The target is a DAGKc domain-containing protein from the Patescibacteria group, and the sequence shown may be just one domain of it.

Target sequence: MHIYIYDSYVNEKRFNSIIARVETRITDLGLNGKIIRLGIMSSLYDSIENELIKGAKTIIAVGNNSLLNQVINSVARLTALNSVNKNIPIGFIPVGNKDNEIADHLGISINEEACDILSARRVQKLDLGLINNYYFLTQATITTEGTTIEIDKNYSIEILEKGEVGVVNLPINVDLPDNIKSNAKDGVLELYIKTKNTKKFLPISTGKPNQSVFSFKKLKITNPKHSVLIDNSIKITTPVNITIANEKINLIVGKNRSF

Starting minibinder, 83 residues: MIRVRGLEISSRALPDGVRFILLNGPLRFIYFPPPDMTLDEFREFAREKVLEVAGFELSEEILDEVVEEYAEEYRKFLRMRRQ

A model of the two together, with the target as the first chain:
Amino acid sequence: MHIYIYDSYVNEKRFNSIIARVETRITDLGLNGKIIRLGIMSSLYDSIENELIKGAKTIIAVGNNSLLNQVINSVARLTALNSVNKNIPIGFIPVGNKDNEIADHLGISINEEACDILSARRVQKLDLGLINNYYFLTQATITTEGTTIEIDKNYSIEILEKGEVGVVNLPINVDLPDNIKSNAKDGVLELYIKTKNTKKFLPISTGKPNQSVFSFKKLKITNPKHSVLIDNSIKITTPVNITIANEKINLIVGKNRSF
Amino acid sequence: MIRVRGLEISSRALPDGVRFILLNGPLRFIYFPPPDMTLDEFREFAREKVLEVAGFELSEEILDEVVEEYAEEYRKFLRMRRQ
């Protein structure tokens, strides 16, 4: 059984035509399954757990980056508990252009064309970041203002200029140095610190002005005033602990992916 | 605070260890090495951390100078701990 999780926004009238074309393409490709509508269900996590226990073949996010990340987080948490089949693939049908930058990196077309990617069922096993108890696919970011970073229980960094701190697994809207490959398959996360000003050479490598990149195994971030933004959608208050997760996820992707 | 070729270095012996601070541009690195290192183990630790933070090639001469500044502060800590 393919399980299609519909975000609440895709039910708006302006998406009726797109959803009709998506559902027609699903039928044409023989990918019919069960639809679960976000906003009617009591819990996304419980709904996913229930369908996986019942023998779901695929969990498909029908929406944008936010829904995909929520589905990934739920599946990863269930996998960590050994509650479900560890090999279940996640699919993505991006609806509309807004907040779907992940699709480009996954090689997934928007709207009904995404269904062809699902049909091809090209599966890639991807790393995840773990921040406290939440799994993320792309990145976690926070302002430098008031932020203290502890790396590997070895040293701390304080940042004296305004800017951005980020932890990257799959880079979206982040321009990393050429000699730093951050993709969701290399088993590592990168920390970057970007400030307004002066080019500096810092640990590991900085091919970019005003940017420093660090490798780590364990990271702690503390900021008494500001929260960490995860995957451009969810905020978590500090302190947070960030590592590469032990759990990976299987994601259906296209040929034109960035990894 | 000691400045060595654009790196700003400070350290302080405390009752429970030594705090080492290295400033490189807008980044302040703060280390708390294990207090049970020998002086030789500490020199190796300090050398590693200075190279890591500098992010560029330092001459052996400058690196040795920086490491010895840190080592002197660690020696003070060892004397303090002995009562």

Every structure and binding outcome here is a computational prediction, and nothing has been measured.

The first candidate carries p.Arg12Glu and performs about as well as the starting design in silico. Binder position 12 lies on strand 2, where neither arginine nor glutamate keeps a lasting contact with the target, which probably explains why reversing the charge matters so little. Elsewhere, binder Asn24 loses contact with target Leu202 at no evident cost. The starting sequence remains the working design.

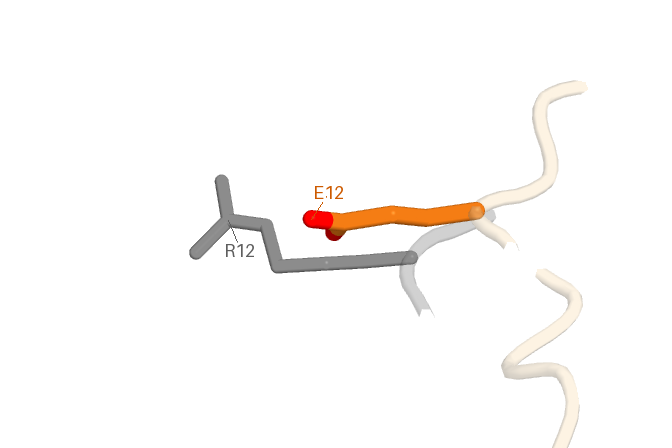
Close-up of p.Arg12Glu, with the old side chain in gray and the new one in orange; target residues, blue in these close-ups, are too distant to appear here. Here and below, any dashes link polar atoms that lie close in one sampled model; the text counts only contacts that most of the models share.

The next candidate pairs p.Pro26Ala with p.Lys76Glu and outperforms the working design in silico. Binder residue 26 sits in the loop leading into strand 4. Alanine keeps proline's backbone hydrogen bond with target Leu160 and its contact with target Glu161, but no longer reaches target Thr195. Binder Leu23 and Arg28 now both rest against target Leu160. Position 76, on helix 2, has no persistent target contact before or after. Removing the proline ring may let the loop and neighboring strand settle more comfortably, although neither mutation can be credited separately. Both enter the working design.

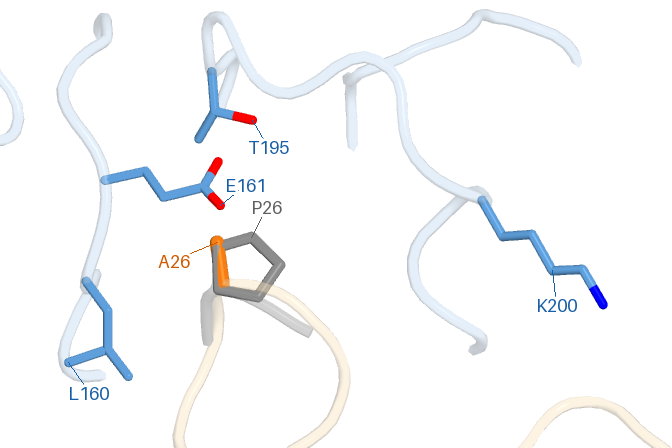
The p.Pro26Ala site beside target Leu160, Glu161, Thr195 and Lys200.

Together, p.Arg28Leu and p.Ala54Trp are predicted to destabilize the complex severely. On strand 4, binder Arg28 forms a backbone hydrogen bond and a salt bridge with target Glu158, while lying against both that residue and target Leu160. Leucine retains the backbone bond and the packing against Glu158, but has no charge for the salt bridge and misses Leu160. Binder Leu23 also loses Leu160. At position 54 on helix 1, tryptophan only grazes target Pro203, as alanine does. The lost charge pair is a plausible cause, though this candidate cannot separate the mutations. Neither is kept.

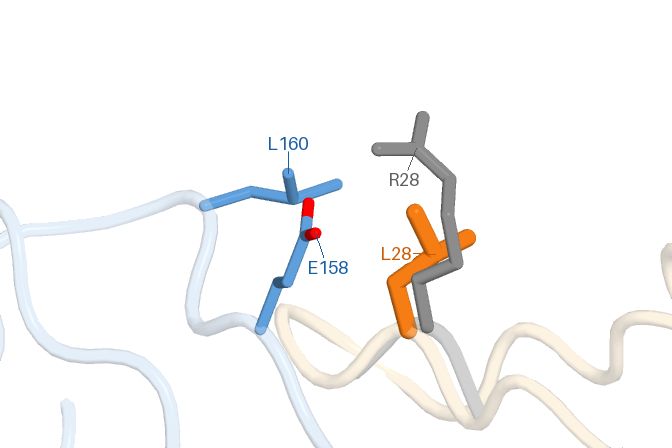
The p.Arg28Leu mutation with target Glu158 and Leu160.

With p.Ile30Val, the candidate underperforms in silico. This strand 4 residue still makes its backbone hydrogen bond with target Ser156, but its side chain stops touching target Glu158, and the binder shifts on the target. Valine shares isoleucine's branching and preference for strands but is one carbon smaller, so the likely issue is reach toward the nonpolar stem of the glutamate. The working design keeps Ile30.

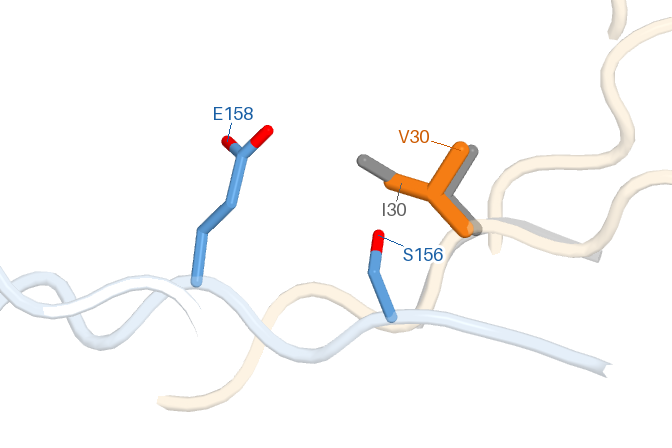
View of p.Ile30Val alongside target Ser156 and Glu158.

The mutation p.Ala54Pro is predicted to destabilize the complex. Binder Ala54 only skims target Pro203, whereas proline settles against target Phe214. Meanwhile, binder Arg28 loses its contact with target Leu160. Proline has no backbone amide hydrogen and often distorts helices, so a disturbance of helix 1 may outweigh the new hydrophobic contact. Alanine stays.

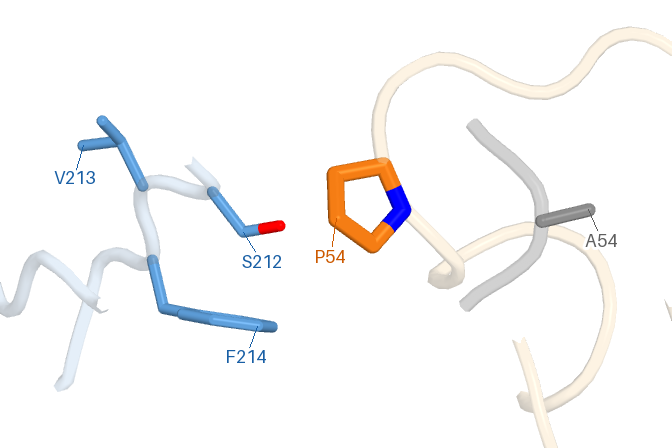
The p.Ala54Pro site with target Ser212, Val213 and Phe214, the old binder superimposed on the new pose.

A candidate bearing p.Ala26Tyr underperforms by a wide margin in silico. Tyrosine preserves the loop's backbone hydrogen bond with target Leu160 and its contact with target Glu161, and also reaches target Thr195. However, the binder moves, and its Leu23 and Arg28 both come away from Leu160. The original proline likewise touches Thr195 in a design lacking those contacts. This suggests that a small residue here lets its neighbors fit around Leu160, and that this fit is worth more than reaching Thr195. The mutation is dropped.

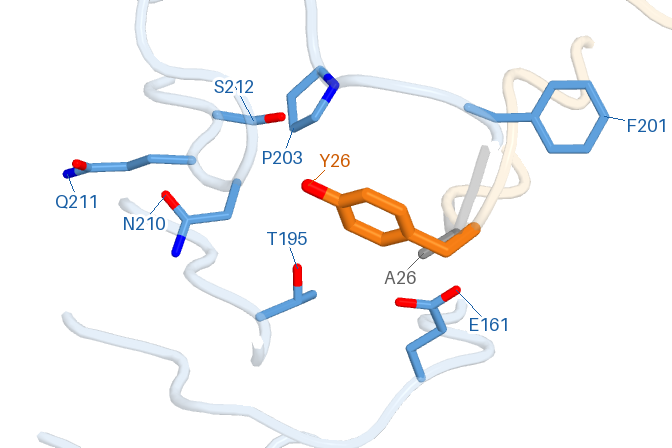
Close-up of p.Ala26Tyr among target residues including Glu161, Thr195, Phe201 and Pro203.

Introducing p.Glu52Asp gives a candidate that underperforms the working design in silico. Binder Glu52, on helix 1, makes only glancing contact with target Pro203, and the shorter aspartate has no consistent partner on the target. Binder Leu23 again loses target Leu160. These small changes do not clearly explain the result, though aspartate's weaker preference for helices may contribute. Glu52 is retained.

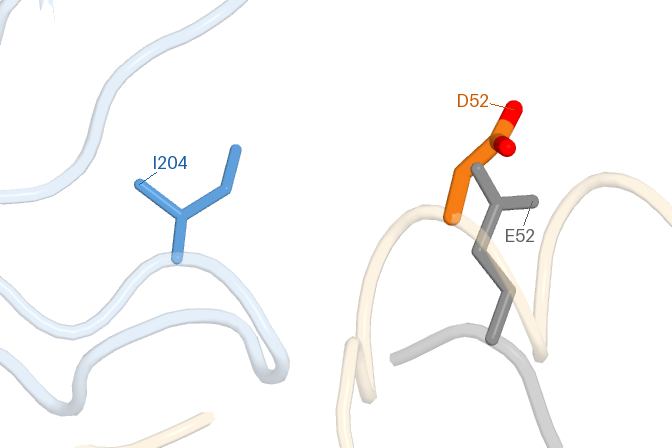
The p.Glu52Asp mutation near target Ile204.

On its own, p.Arg28Leu is predicted to destabilize the complex greatly. Leucine again keeps the backbone hydrogen bond and packing with target Glu158 while giving up the salt bridge and the contact with target Leu160, and this time the binder changes position. The mutation is therefore enough for a large predicted loss without any tryptophan at position 54. Arginine probably suits this spot because its long stem can lie along the target strand while its positive tip pairs with the glutamate. It remains in the working design.

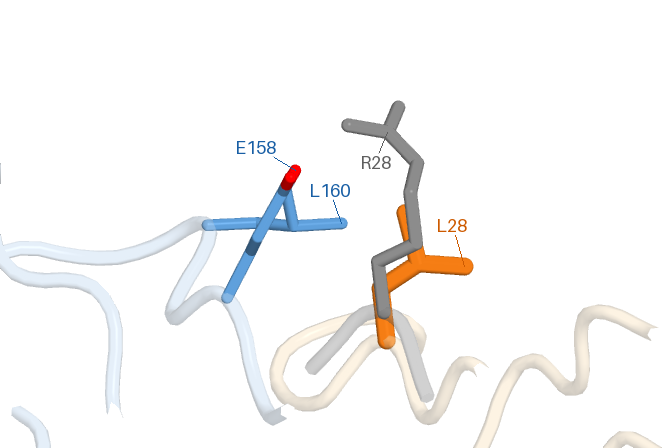
Target Glu158 and Leu160 around the lone p.Arg28Leu mutation.

The candidate with p.Phe29Arg heavily underperforms in silico. From strand 4, binder Phe29 nestles against target Tyr155, Ile157, Ile204 and Phe214, a patch of aromatic and aliphatic side chains. With arginine there, the binder cannot be placed reliably, so no new contacts can be described. The likely reason is that this patch offers nothing to offset burying a charge, and the ring that covered it is gone. Phe29 stays.

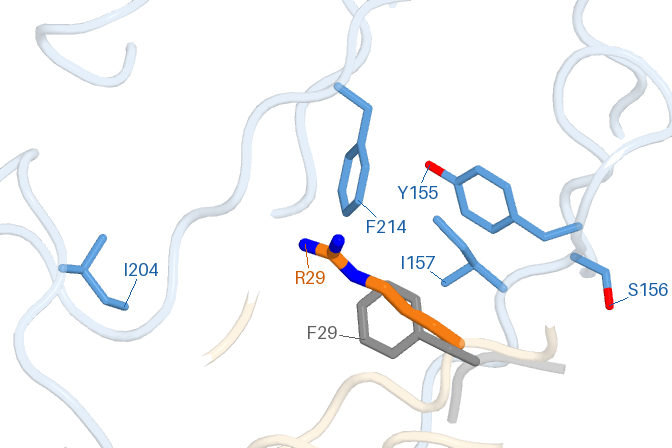
View of p.Phe29Arg with target Tyr155, Ser156, Ile157, Ile204 and Phe214.

For p.Phe32Tyr, the prediction is a strongly destabilized complex. Binder Phe32, at the end of strand 4, just brushes target Asn154, and tyrosine makes similarly faint contact with target Asn154, Tyr155 and Ser156. The larger change is in how the binder sits. Its Lys49 now meets target Tyr155 and its Val53 meets target Phe214, while its Leu23 leaves target Leu160 and its Leu27 leaves Phe214. The local contacts do not reveal why an added hydroxyl has such an effect. The working design is unchanged.

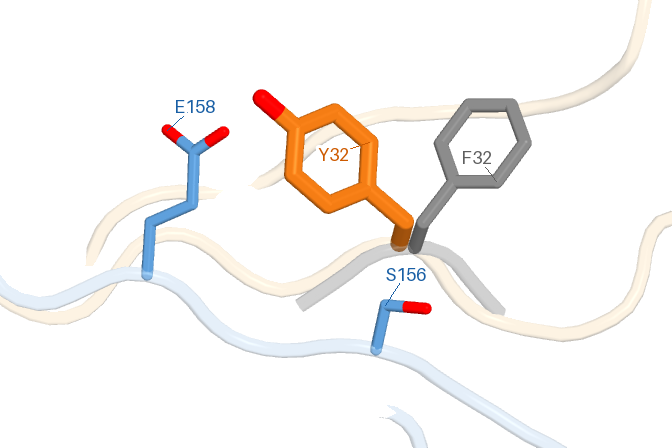
The p.Phe32Tyr site with target Ser156 and Glu158, the old binder overlaid on the new pose.

With p.Pro33Leu, the candidate outperforms the working design in silico. Neither proline nor leucine holds a contact with the target from this loop position just beyond strand 4. The gain appears next door, where binder Phe32 now presses against target Glu150, Lys153 and Asn154, although binder Leu27 loses target Phe214. Proline restricts the backbone of the residue before it, so replacing it plausibly frees the end of the strand to lie closer to the target. Leu33 joins Ala26 and Glu76 in the working design.

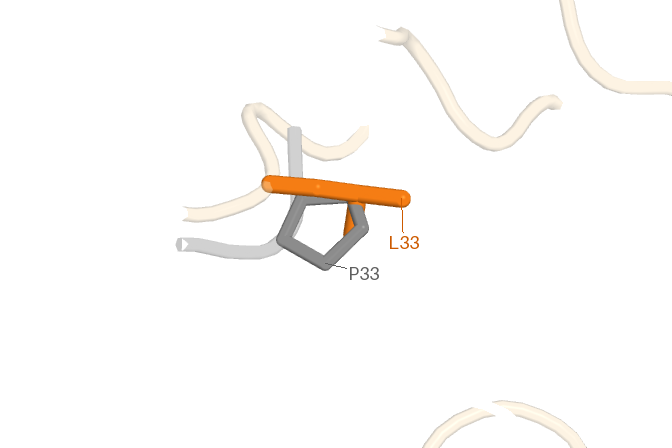
Close-up of p.Pro33Leu, with no target residue near enough to be drawn.

Combining p.Phe29Gln and p.Tyr31Leu is predicted to destabilize the complex sharply. In the working design, binder Phe29 covers target Tyr155, Ile157 and Phe214, and binder Tyr31, on the same face of strand 4, also leans on Tyr155. Without these rings, the prediction yields no trustworthy arrangement of the two proteins. A polar glutamine probably fits the hydrophobic patch poorly, echoing the arginine result, but the share due to position 31 is unknown. Both mutations are discarded.

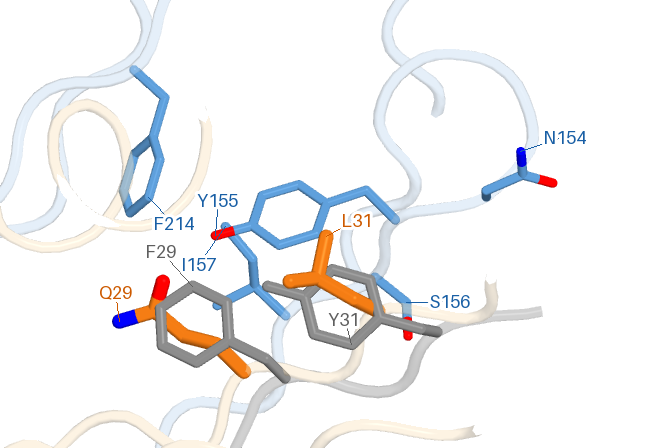
The p.Phe29Gln and p.Tyr31Leu mutations with target Asn154, Tyr155, Ser156, Ile157 and Phe214.

A candidate carrying p.Ala26Ile and p.Phe32Asn underperforms substantially in silico. Isoleucine keeps the loop's backbone bond with target Leu160 and contact with target Glu161, and adds target Lys199. At the other end of strand 4, the working design's Phe32 touches target Glu150, Lys153, Asn154, Tyr155 and Ser156 and forms a backbone hydrogen bond with Asn154. Asparagine sustains none of this. Binder Leu27 regains target Phe214, while binder Arg28 loses Leu160. Bulk at position 26, the detached strand end, or both could be responsible. Neither mutation is carried forward.

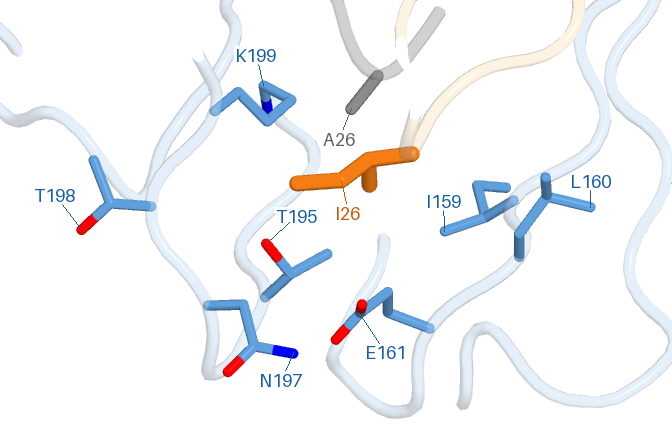
The p.Ala26Ile site among target residues including Leu160, Glu161, Thr195 and Lys199.

The pair p.Phe29Ser and p.Ile30Met brings a large predicted destabilization. Serine still touches target Tyr155 but leaves target Ile157 and Phe214. Methionine keeps the backbone bond with target Ser156 yet, like valine, fails to pack against target Glu158, so shape seems to matter at position 30 as well as length. The binder shifts, its Arg28 no longer packs against target Glu158 or Leu160, and its Phe32 loses target Glu150. Earlier candidates suggest that either mutation could contribute, and both are set aside.

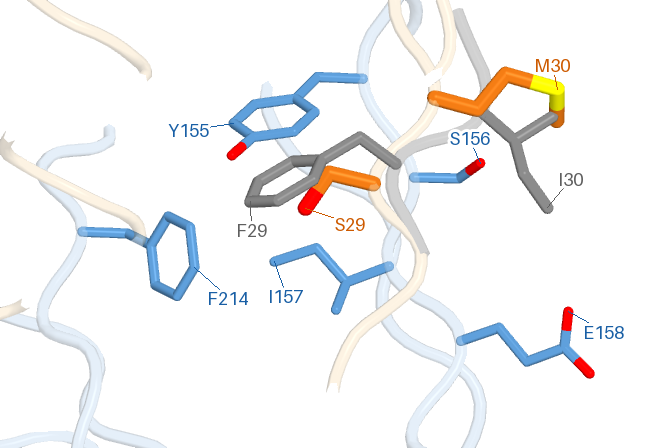
View of p.Phe29Ser and p.Ile30Met beside target Tyr155, Ser156, Ile157, Glu158 and Phe214.

With p.Leu27Phe and p.Phe32Gln, the candidate roughly matches the working design in silico. Binder Leu27, at the start of strand 4, sits against target Ile157, Ile159 and Ile193. Phenylalanine keeps Ile159 and Ile193 and trades Ile157 for target Phe214. Glutamine at position 32 loses the broad packing and the backbone hydrogen bond, leaving only a light touch on target Asn154. The new ring at position 27 may compensate, or Phe32 may matter less than its contacts suggest. The working design stays as it is.

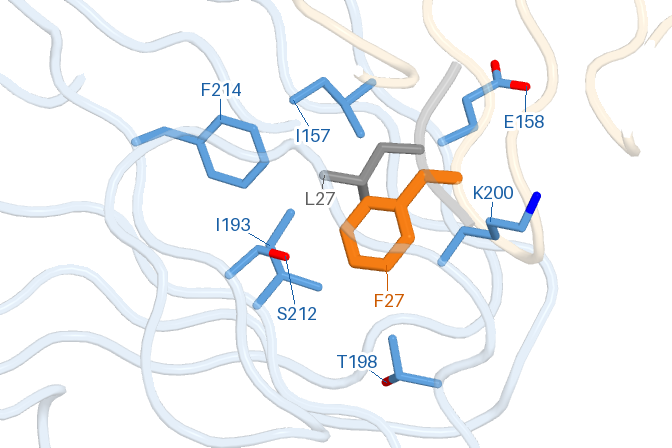
The p.Leu27Phe mutation among target residues including Ile157, Glu158, Ile193 and Phe214.

The best design overall carries p.Pro26Ala, p.Pro33Leu and p.Lys76Glu. It far outperforms the starting design in silico, and its interface is predicted with confidence.

Final sequence: MIRVRGLEISSRALPDGVRFILLNGALRFIYFLPPDMTLDEFREFAREKVLEVAGFELSEEILDEVVEEYAEEYREFLRMRRQ

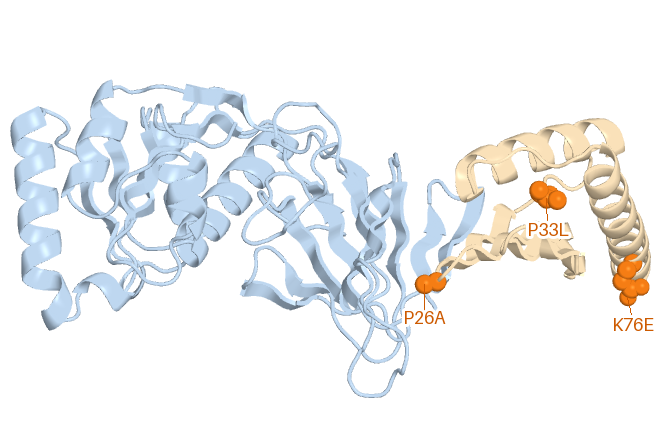
The whole final complex, with the target in pale blue, the binder in pale orange and the side chains that differ from the start as orange spheres.

Against this target, the predictions favor a binder that lays a strand alongside the stretch from target Asn154 to Leu160. Binder residues 26, 28, 30 and 32 make backbone hydrogen bonds with target Leu160, Glu158, Ser156 and Asn154, respectively. One face of that strand is best kept hydrophobic, with Phe29 over target Tyr155, Ile157 and Phe214, Tyr31 against target Tyr155, and leucine or possibly phenylalanine at position 27 against target Ile159 and Ile193. On the other face, the predictions favor Arg28 for its salt bridge with target Glu158 and Ile30 for packing against the same residue, while binder Leu23 and Arg28 rest on target Leu160.

At the strand's ends, the preferred residues are a small alanine at position 26 and leucine in place of proline at position 33. Phenylalanine gives the fullest contact at position 32, although glutamine is tolerated alongside Phe27. The predictions argue against polar or charged residues at position 29, an uncharged leucine at 28, valine at 30, bulk at 26 and tyrosine at 32, the last tested only beside Pro33. They also disfavor aspartate at 52 and proline at 54 in helix 1, even though both positions lie at the edge of the interface.